Interviewer: The target is the KH-like domain of the GTPase Der from Hahella chejuensis: AKWSTNQLTTLLEDAVSQHQPPMVNGRRIKLRYAHQGGSNPPLIIVHGNQTDALPNSYKRYLENTFRKVLKVVGTPIRFEFRSGE

The starting binder is a nanobody, numbered sequentially along its chain: QLQLVESGGGLVQAGGSLRLSCTASGSSFAMGWFRQGPGKEREFVAVILVRSSATYYVDSVKGRFTISRDNAKNTLYLQMNSLKSEDTAVYYCAAIDNGPGVKEYWGKGTRVTVSS

Structure prediction before any mutation:
């Protein structure tokens, strides 16, 4: 399946609005946008600051939300979380 | 426990239209429609996000089906136009609640038969 950056970012914004990322070391982790970075298998890339500090539980929350909404049959969706570098 | 009740299924001729409804007992993060045709696995049809109203469709229904939601009534709709025999299926309402653990809820389904 193929999703636009706008579609994926809107889904990210709704998920973050429901449960915000935590504060880590006194700074709020911000997730800015998401896009598809590959297609076999689909790869969703989430961009923000301090994404390497996201708790695994929060990463799983986002991944599960995306998987259930986007429902790709027969192919797992992969995720990467990237900070500015 | 979120409950979902579908209605509006029936027999319709190819080229015709049908509107499915699904009433939810509460709110959720997203609601959608899935379908299971004869001899096939359940497949995604459409989903709408409750907060943003963003919609996502399987390619085979784009331009023919419209998903929408009445927020005040917690009711999900699927307007199906230009129906084809391949749209024959049991249509299931689904809801995603992304509280502690991301949970899915499903209705019992409503049958749509498209005759040629």

Designer: Every structure and binding effect we discuss is a computational prediction, not a measurement.

Interviewer: Could Ala54 to Ser with Glu104 to Met give the binder a tighter predicted hold?

Designer: No, the predicted hold stays similar. Ser54 touches target Thr10 as alanine does. Met104 still lies against target Lys68 but gives up the salt bridge to Lys71, which suggests that bridge is dispensable here. The starting sequence remains our template, the best design so far.

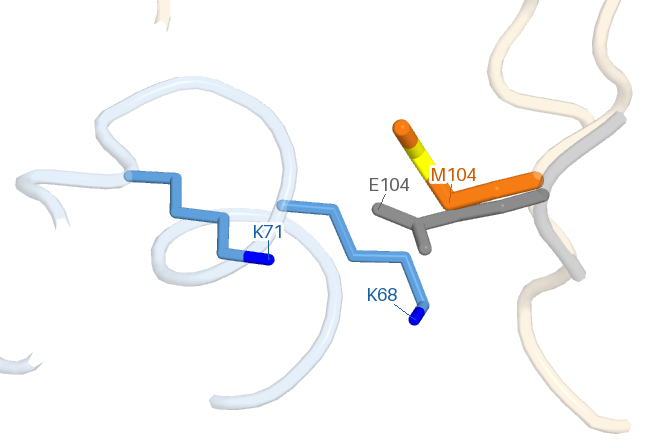
Glu104 to Met beside target Lys68 and Lys71, with the old side chain gray, the new one orange and target residues blue. In every panel, a dashed line is a polar contact in that particular model; the description keeps to bonds found in a majority of the models.

Interviewer: Is the binder expected to bind better with Asn98 to Leu?

Designer: No, it is predicted to bind about the same. Leucine loses the hydrogen bond to target Tyr61, but still touches that residue and Gln18 and adds Thr65. The extra packing may offset the lost bond. The template stays.

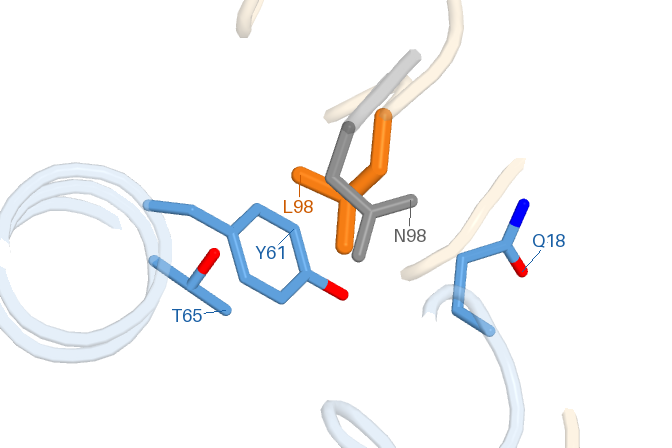
Asn98 to Leu, with target Gln18, Tyr61 and Thr65.

Interviewer: Would Leu49 to Trp count as affinity-maturing in the prediction?

Designer: No, it severely erodes predicted affinity. Leucine nestles against target Leu11, Asp14 and Val69. With tryptophan the binder cannot be placed reliably, so crowding by the larger ring is only an inference.

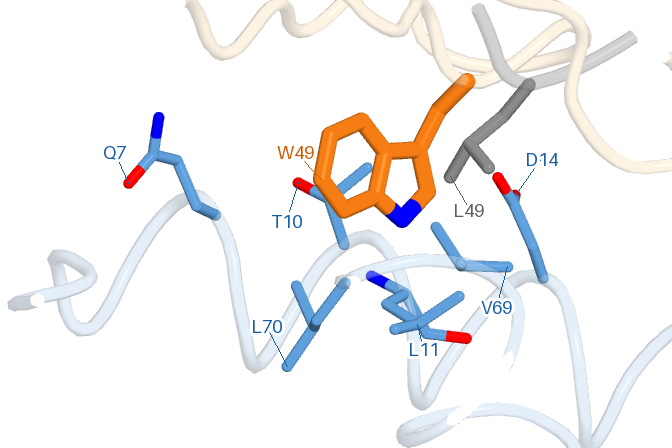
Leu49 to Trp, with target Leu11, Asp14 and Val69.

Interviewer: Is weaker binding predicted for Phe29 to Arg?

Designer: Yes, weaker binding is predicted. Phenylalanine covers a largely nonpolar patch on the target's helices, formed by Leu11, Asp14, Ala15, Thr65 and Val69. Arginine instead reaches target Gln18 and hydrogen-bonds to Tyr61, apparently a poor exchange.

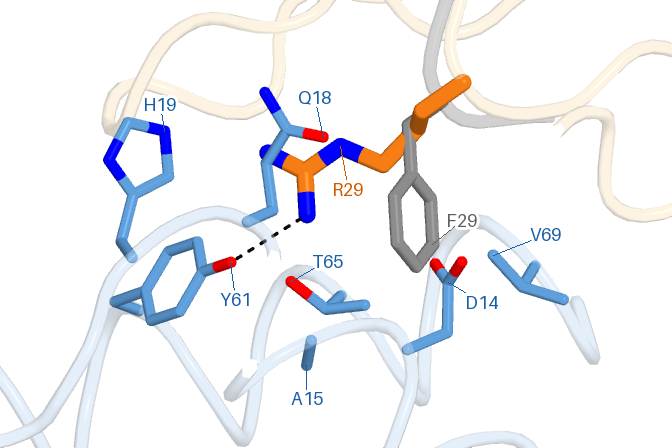
Phe29 to Arg, with target Ala15, Gln18, Tyr61 and Val69.

Interviewer: Any computed binding penalty from Leu49 to Tyr with Tyr56 to Thr?

Designer: Yes, a large predicted penalty. In the template, Tyr56 hydrogen-bonds to the backbone of target Gln7 and rests against Leu70. This design shortens that side chain while enlarging residue 49, and no dependable binding arrangement emerges. Either change could be responsible.

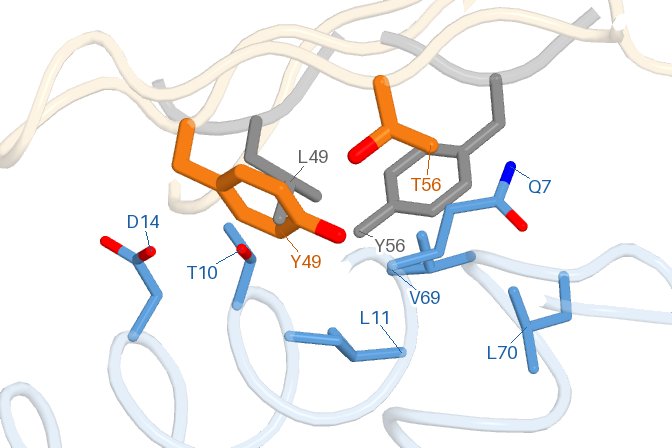
Leu49 to Tyr and Tyr56 to Thr, with target Gln7, Leu11, Val69 and Leu70.

Interviewer: Frankly, is Gly99 to Ser bad news for modelled binding?

Designer: No, good news: predicted binding rises. Glycine grazes target His19 and serine grazes Lys68, so the contacts explain little. Serine may restrain a flexible binder loop. Ser99 joins the template.

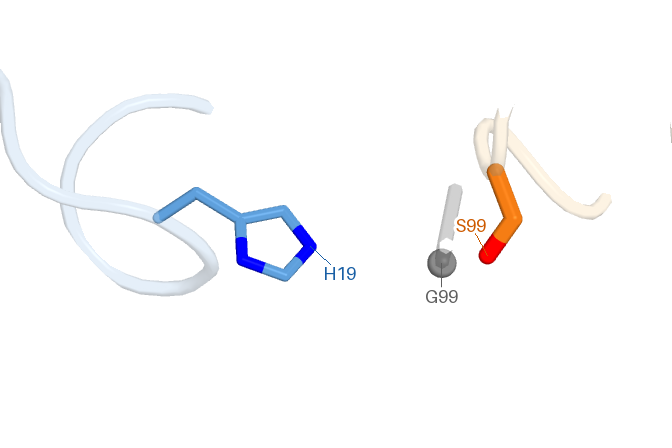
Gly99 to Ser, with target His19.

Interviewer: Could Phe29 to Thr tighten the predicted hold?

Designer: No, the modelled hold is looser. Threonine only brushes target Gln18 and seems too short to span the patch beneath the ring. Binder Arg51 also loses its hydrogen bond to target Ser17.

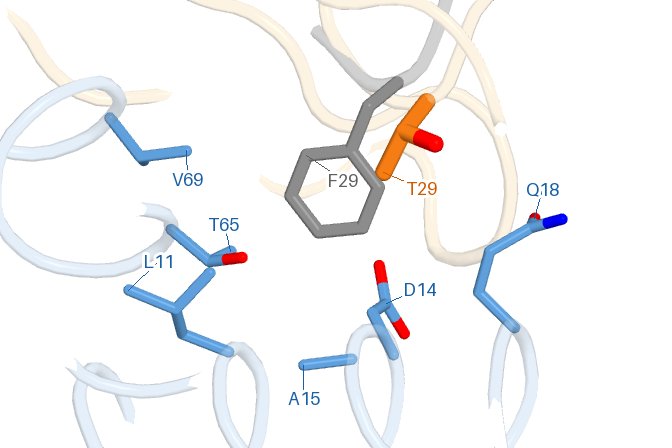
Phe29 to Thr, with target Leu11, Ala15, Gln18 and Val69.

Interviewer: Is computed binding better with Asn98 to Ile?

Designer: No, it is predicted to be worse. In this template, asparagine hydrogen-bonds to target Gln18, Tyr61 and Thr65. Isoleucine touches the same residues, but its side chain cannot make those bonds, which probably contributes.

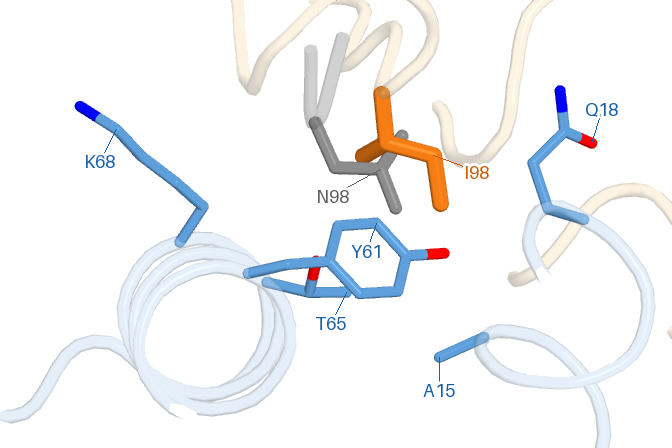
Asn98 to Ile, with target Gln18, Tyr61 and Thr65.

Interviewer: Would Phe29 to Met be expected to mature affinity?

Designer: No, computed affinity falls. Methionine contacts target Gln18 and Thr65 but lets go of Leu11, Asp14, Ala15 and Val69. Being hydrophobic seems insufficient without the ring's broad, flat shape.

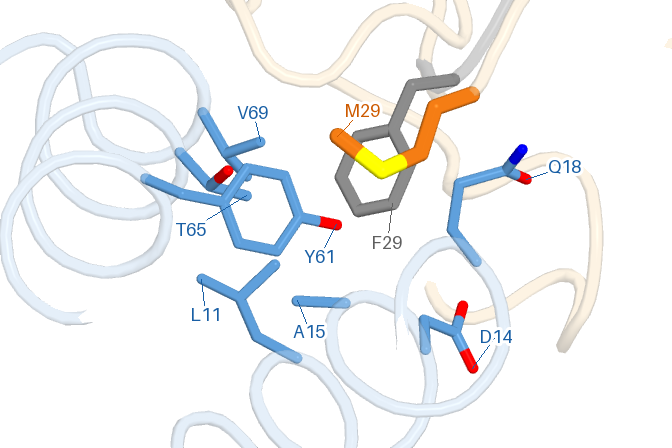
Phe29 to Met, with target Leu11, Gln18, Thr65 and Val69.

Interviewer: Is the Phe29 to Gln design expected to bind less well than the template?

Designer: Yes, weaker binding is predicted. The polar glutamine touches only target Gln18, leaving the nonpolar patch. Binder Ser52 also loses its backbone hydrogen bond with target Asp14.

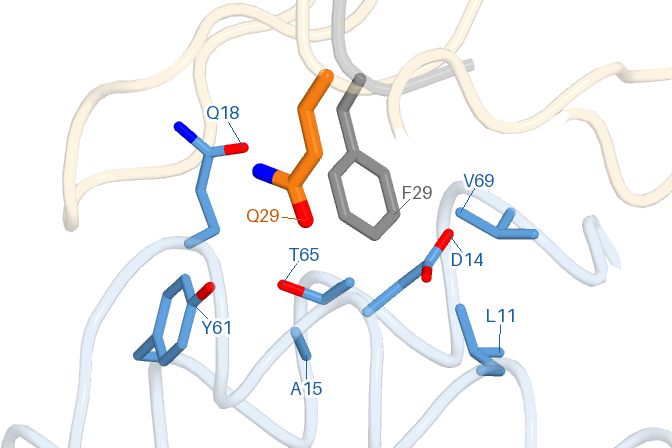
Phe29 to Gln, with target Leu11, Asp14, Ala15 and Gln18.

Interviewer: Any penalty from Tyr56 to Asn with Asn98 to Tyr?

Designer: Yes, a heavy one in the prediction. The design removes a ring lying against target Gln7, Val69 and Leu70, and adds one where a small amide bonds to target Gln18, Tyr61 and Thr65. The resulting complex is too uncertain to interpret, and the two effects cannot be separated.

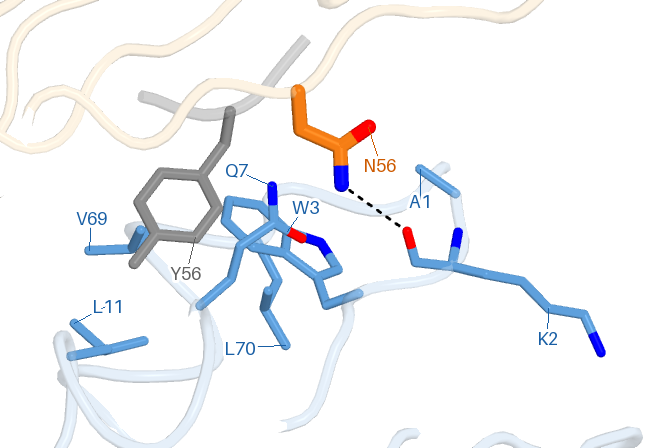
Tyr56 to Asn, with target Gln7, Val69 and Leu70.

Interviewer: Is Ile96 to Trp bad news?

Designer: Probably, as predicted binding seems to suffer. Either side chain touches only target Lys68, so the added bulk finds no new partner. Meanwhile, binder Arg51 loses its hydrogen bond to target Ser17, and binder Glu104 its salt bridge to target Lys71. The template keeps isoleucine.

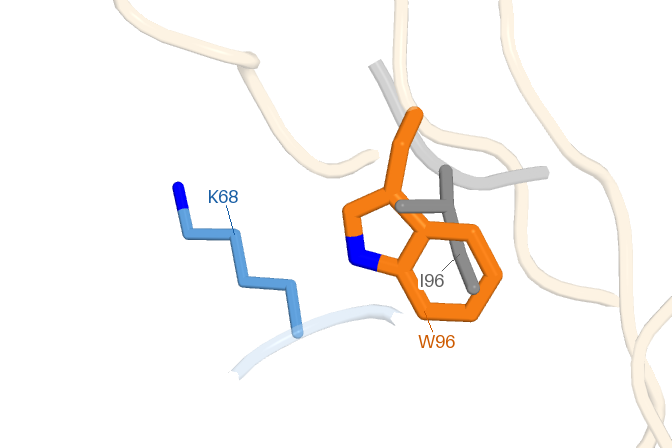
Ile96 to Trp, with target Lys68.

Interviewer: With Ser99 in place, could Asn98 to Leu give a tighter modelled hold?

Designer: No, the predicted hold is probably looser. Leucine again meets target Gln18, Tyr61 and Thr65, but now replaces an asparagine that hydrogen-bonds to each. There may be more to lose than in the starting design.

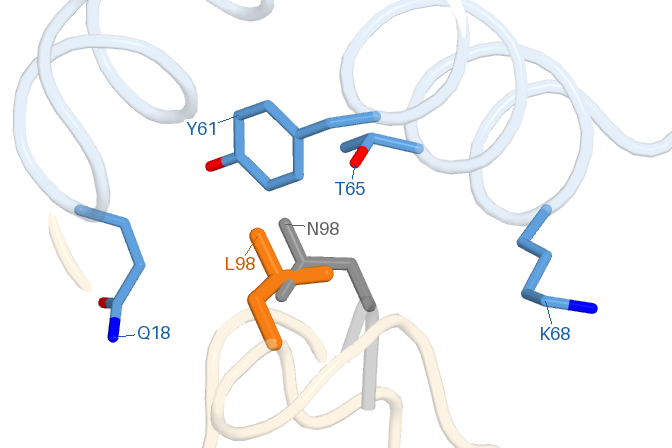
Asn98 to Leu, with target Gln18, Tyr61, Thr65 and Lys68.

Interviewer: Does the binder do better with Pro100 to Ile?

Designer: Yes, it is predicted to bind better. Neither side chain keeps a consistent contact with the target, but binder Asn98 and Ser99 gain backbone hydrogen bonds with target His19, and Asn98 settles against target Gln18. Removing proline's constraint may let the loop fit more closely. Ile100 is carried forward.

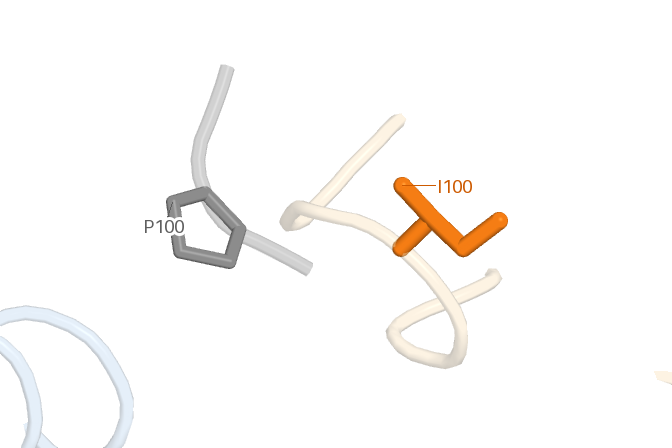
Pro100 to Ile, with the old binder laid onto the new pose and no target residue near enough to draw.

Interviewer: Would Phe29 to Tyr be expected to be an affinity-maturing change?

Designer: No, predicted affinity drops sharply. Tyrosine keeps the ring's contacts and even hydrogen-bonds to the backbone of target Leu11 and Ala15. However, binder Arg51 loses its salt bridge to target Asp14 and its hydrogen bond to Ser17. The hydroxyl may be costly to bury, or may shift neighbouring side chains.

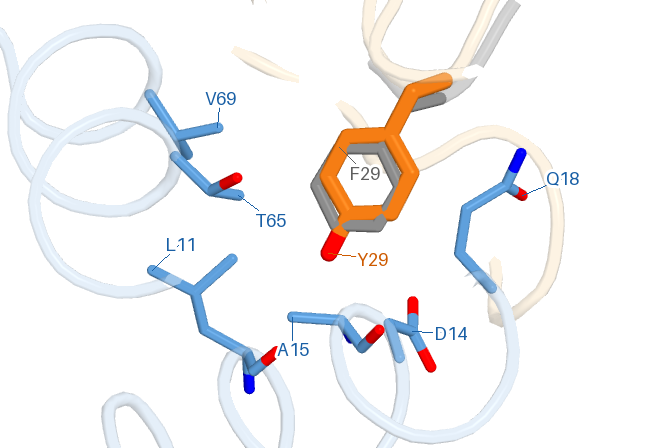
Phe29 to Tyr, with target Leu11, Asp14 and Ala15.

Interviewer: Is weaker binding predicted for Ile96 to Leu with Gly101 to Asp?

Designer: No, better binding is predicted. Leu96 keeps target Lys68 but releases Val69. Asp101 just reaches that lysine, where glycine has no stable contact, and may add some charge attraction. Binder Ile100 now leans on target His19, although binder Asn98 parts from target Tyr61. Neither change can be credited alone, and both enter the template.

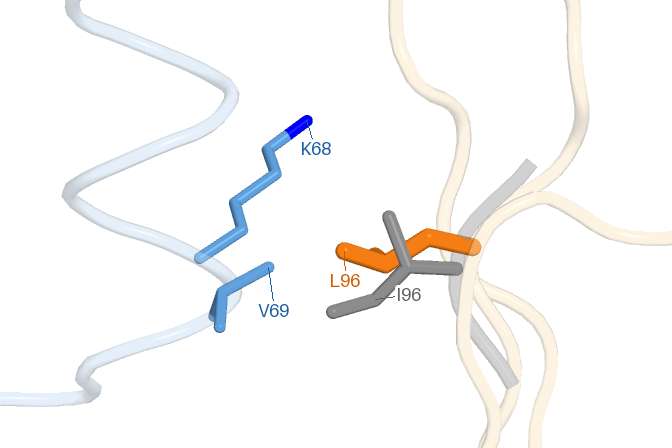
Ile96 to Leu, with target Lys68 and Val69.

Interviewer: Any predicted binding penalty from Phe29 to Val with Val47 to Gln?

Designer: Yes, a steep computed penalty. Val29 retains only target Gln18 from the ring's partners. Gln47 turns a faint contact with target Val69 into packing and a hydrogen bond to its backbone, but binder Tyr56 loses its bond to target Gln7. The other position 29 designs make the missing ring a likely contributor, though Gln47 may add to the cost.

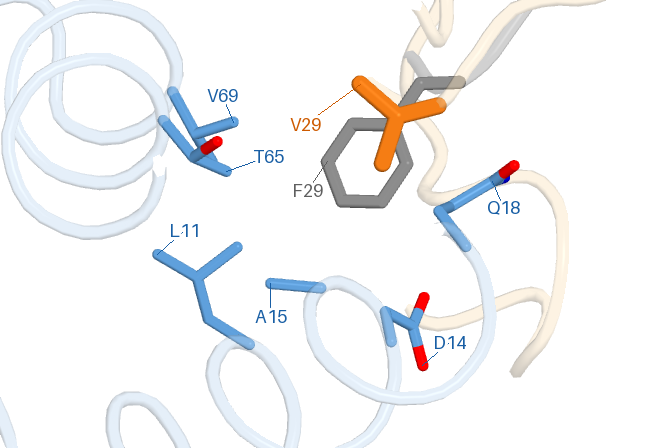
Phe29 to Val, with target Leu11, Asp14, Ala15, Gln18 and Thr65.

Interviewer: On this template, is Asn98 to Leu bad news?

Designer: Yes, predicted binding suffers. Leucine keeps the backbone hydrogen bond with target His19 but loses the one with Gln18, and binder Ile100 no longer rests on target His19 and Tyr61. A change that is neutral in the starting loop seems to disturb this one.

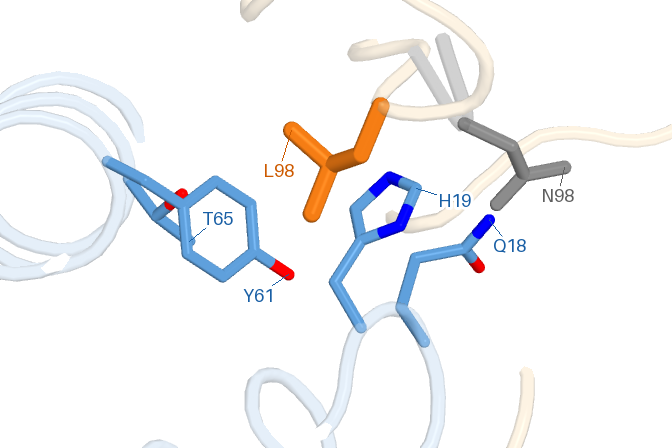
Asn98 to Leu, with target Gln18, His19 and Tyr61.

Interviewer: Could Phe29 to Met with Glu104 to Gln tighten the predicted hold?

Designer: No, the modelled hold loosens. Met29 keeps only target Thr65, while the uncharged Gln104 skims target Lys68 and Lys71 without a salt bridge. Methionine alone is unfavorable on an earlier template, so the lost charge need not be the cause.

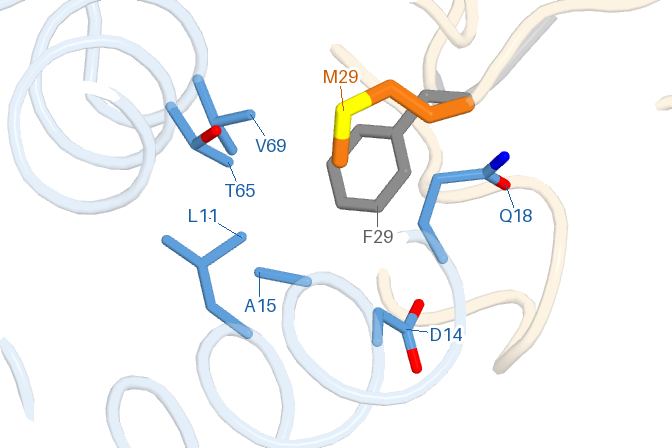
Phe29 to Met, with target Leu11, Ala15, Gln18 and Thr65.

Interviewer: Which design is best overall?

Designer: The one combining Ile96 to Leu, Gly99 to Ser, Pro100 to Ile and Gly101 to Asp, which is predicted to bind far better than the start, with a confidently modelled interface: QLQLVESGGGLVQAGGSLRLSCTASGSSFAMGWFRQGPGKEREFVAVILVRSSATYYVDSVKGRFTISRDNAKNTLYLQMNSLKSEDTAVYYCAALDNSIDVKEYWGKGTRVTVSS

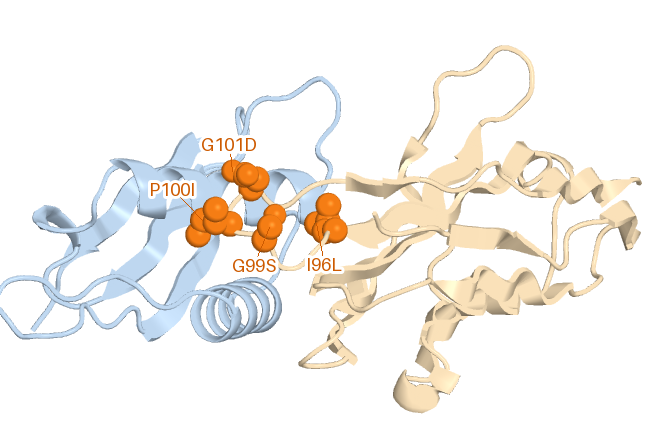
The whole final complex, with the target pale blue, the binder pale orange and side chains that differ from the start as orange spheres.

Interviewer: What does this target want from a binder?

Designer: The predictions favor closely fitted nonpolar side chains on its helices: Phe29 over target Leu11, Ala15 and Thr65, Leu49 against target Leu11 and Val69, and Tyr56 beside target Gln7 and Leu70. Alongside them, the binder's positive Arg51 and small polar Ser52 bond to target Asp14, with Arg51 also reaching Ser17.

In the binder's loop, they favor Asn98, Ser99 and Ile100, with backbone hydrogen bonds to target Gln18 and His19, plus Leu96 and Asp101 together near target Lys68. Binder Val102 and Glu104 also meet that lysine, though the salt bridge from Glu104 to target Lys71 appears less important.

They argue against replacing binder Phe29, even with tyrosine, against large rings at 49 and probably 96, and against branched hydrophobic side chains at 98 in the revised loop. Keeping Tyr56 looks prudent, although its replacements appear only alongside other changes.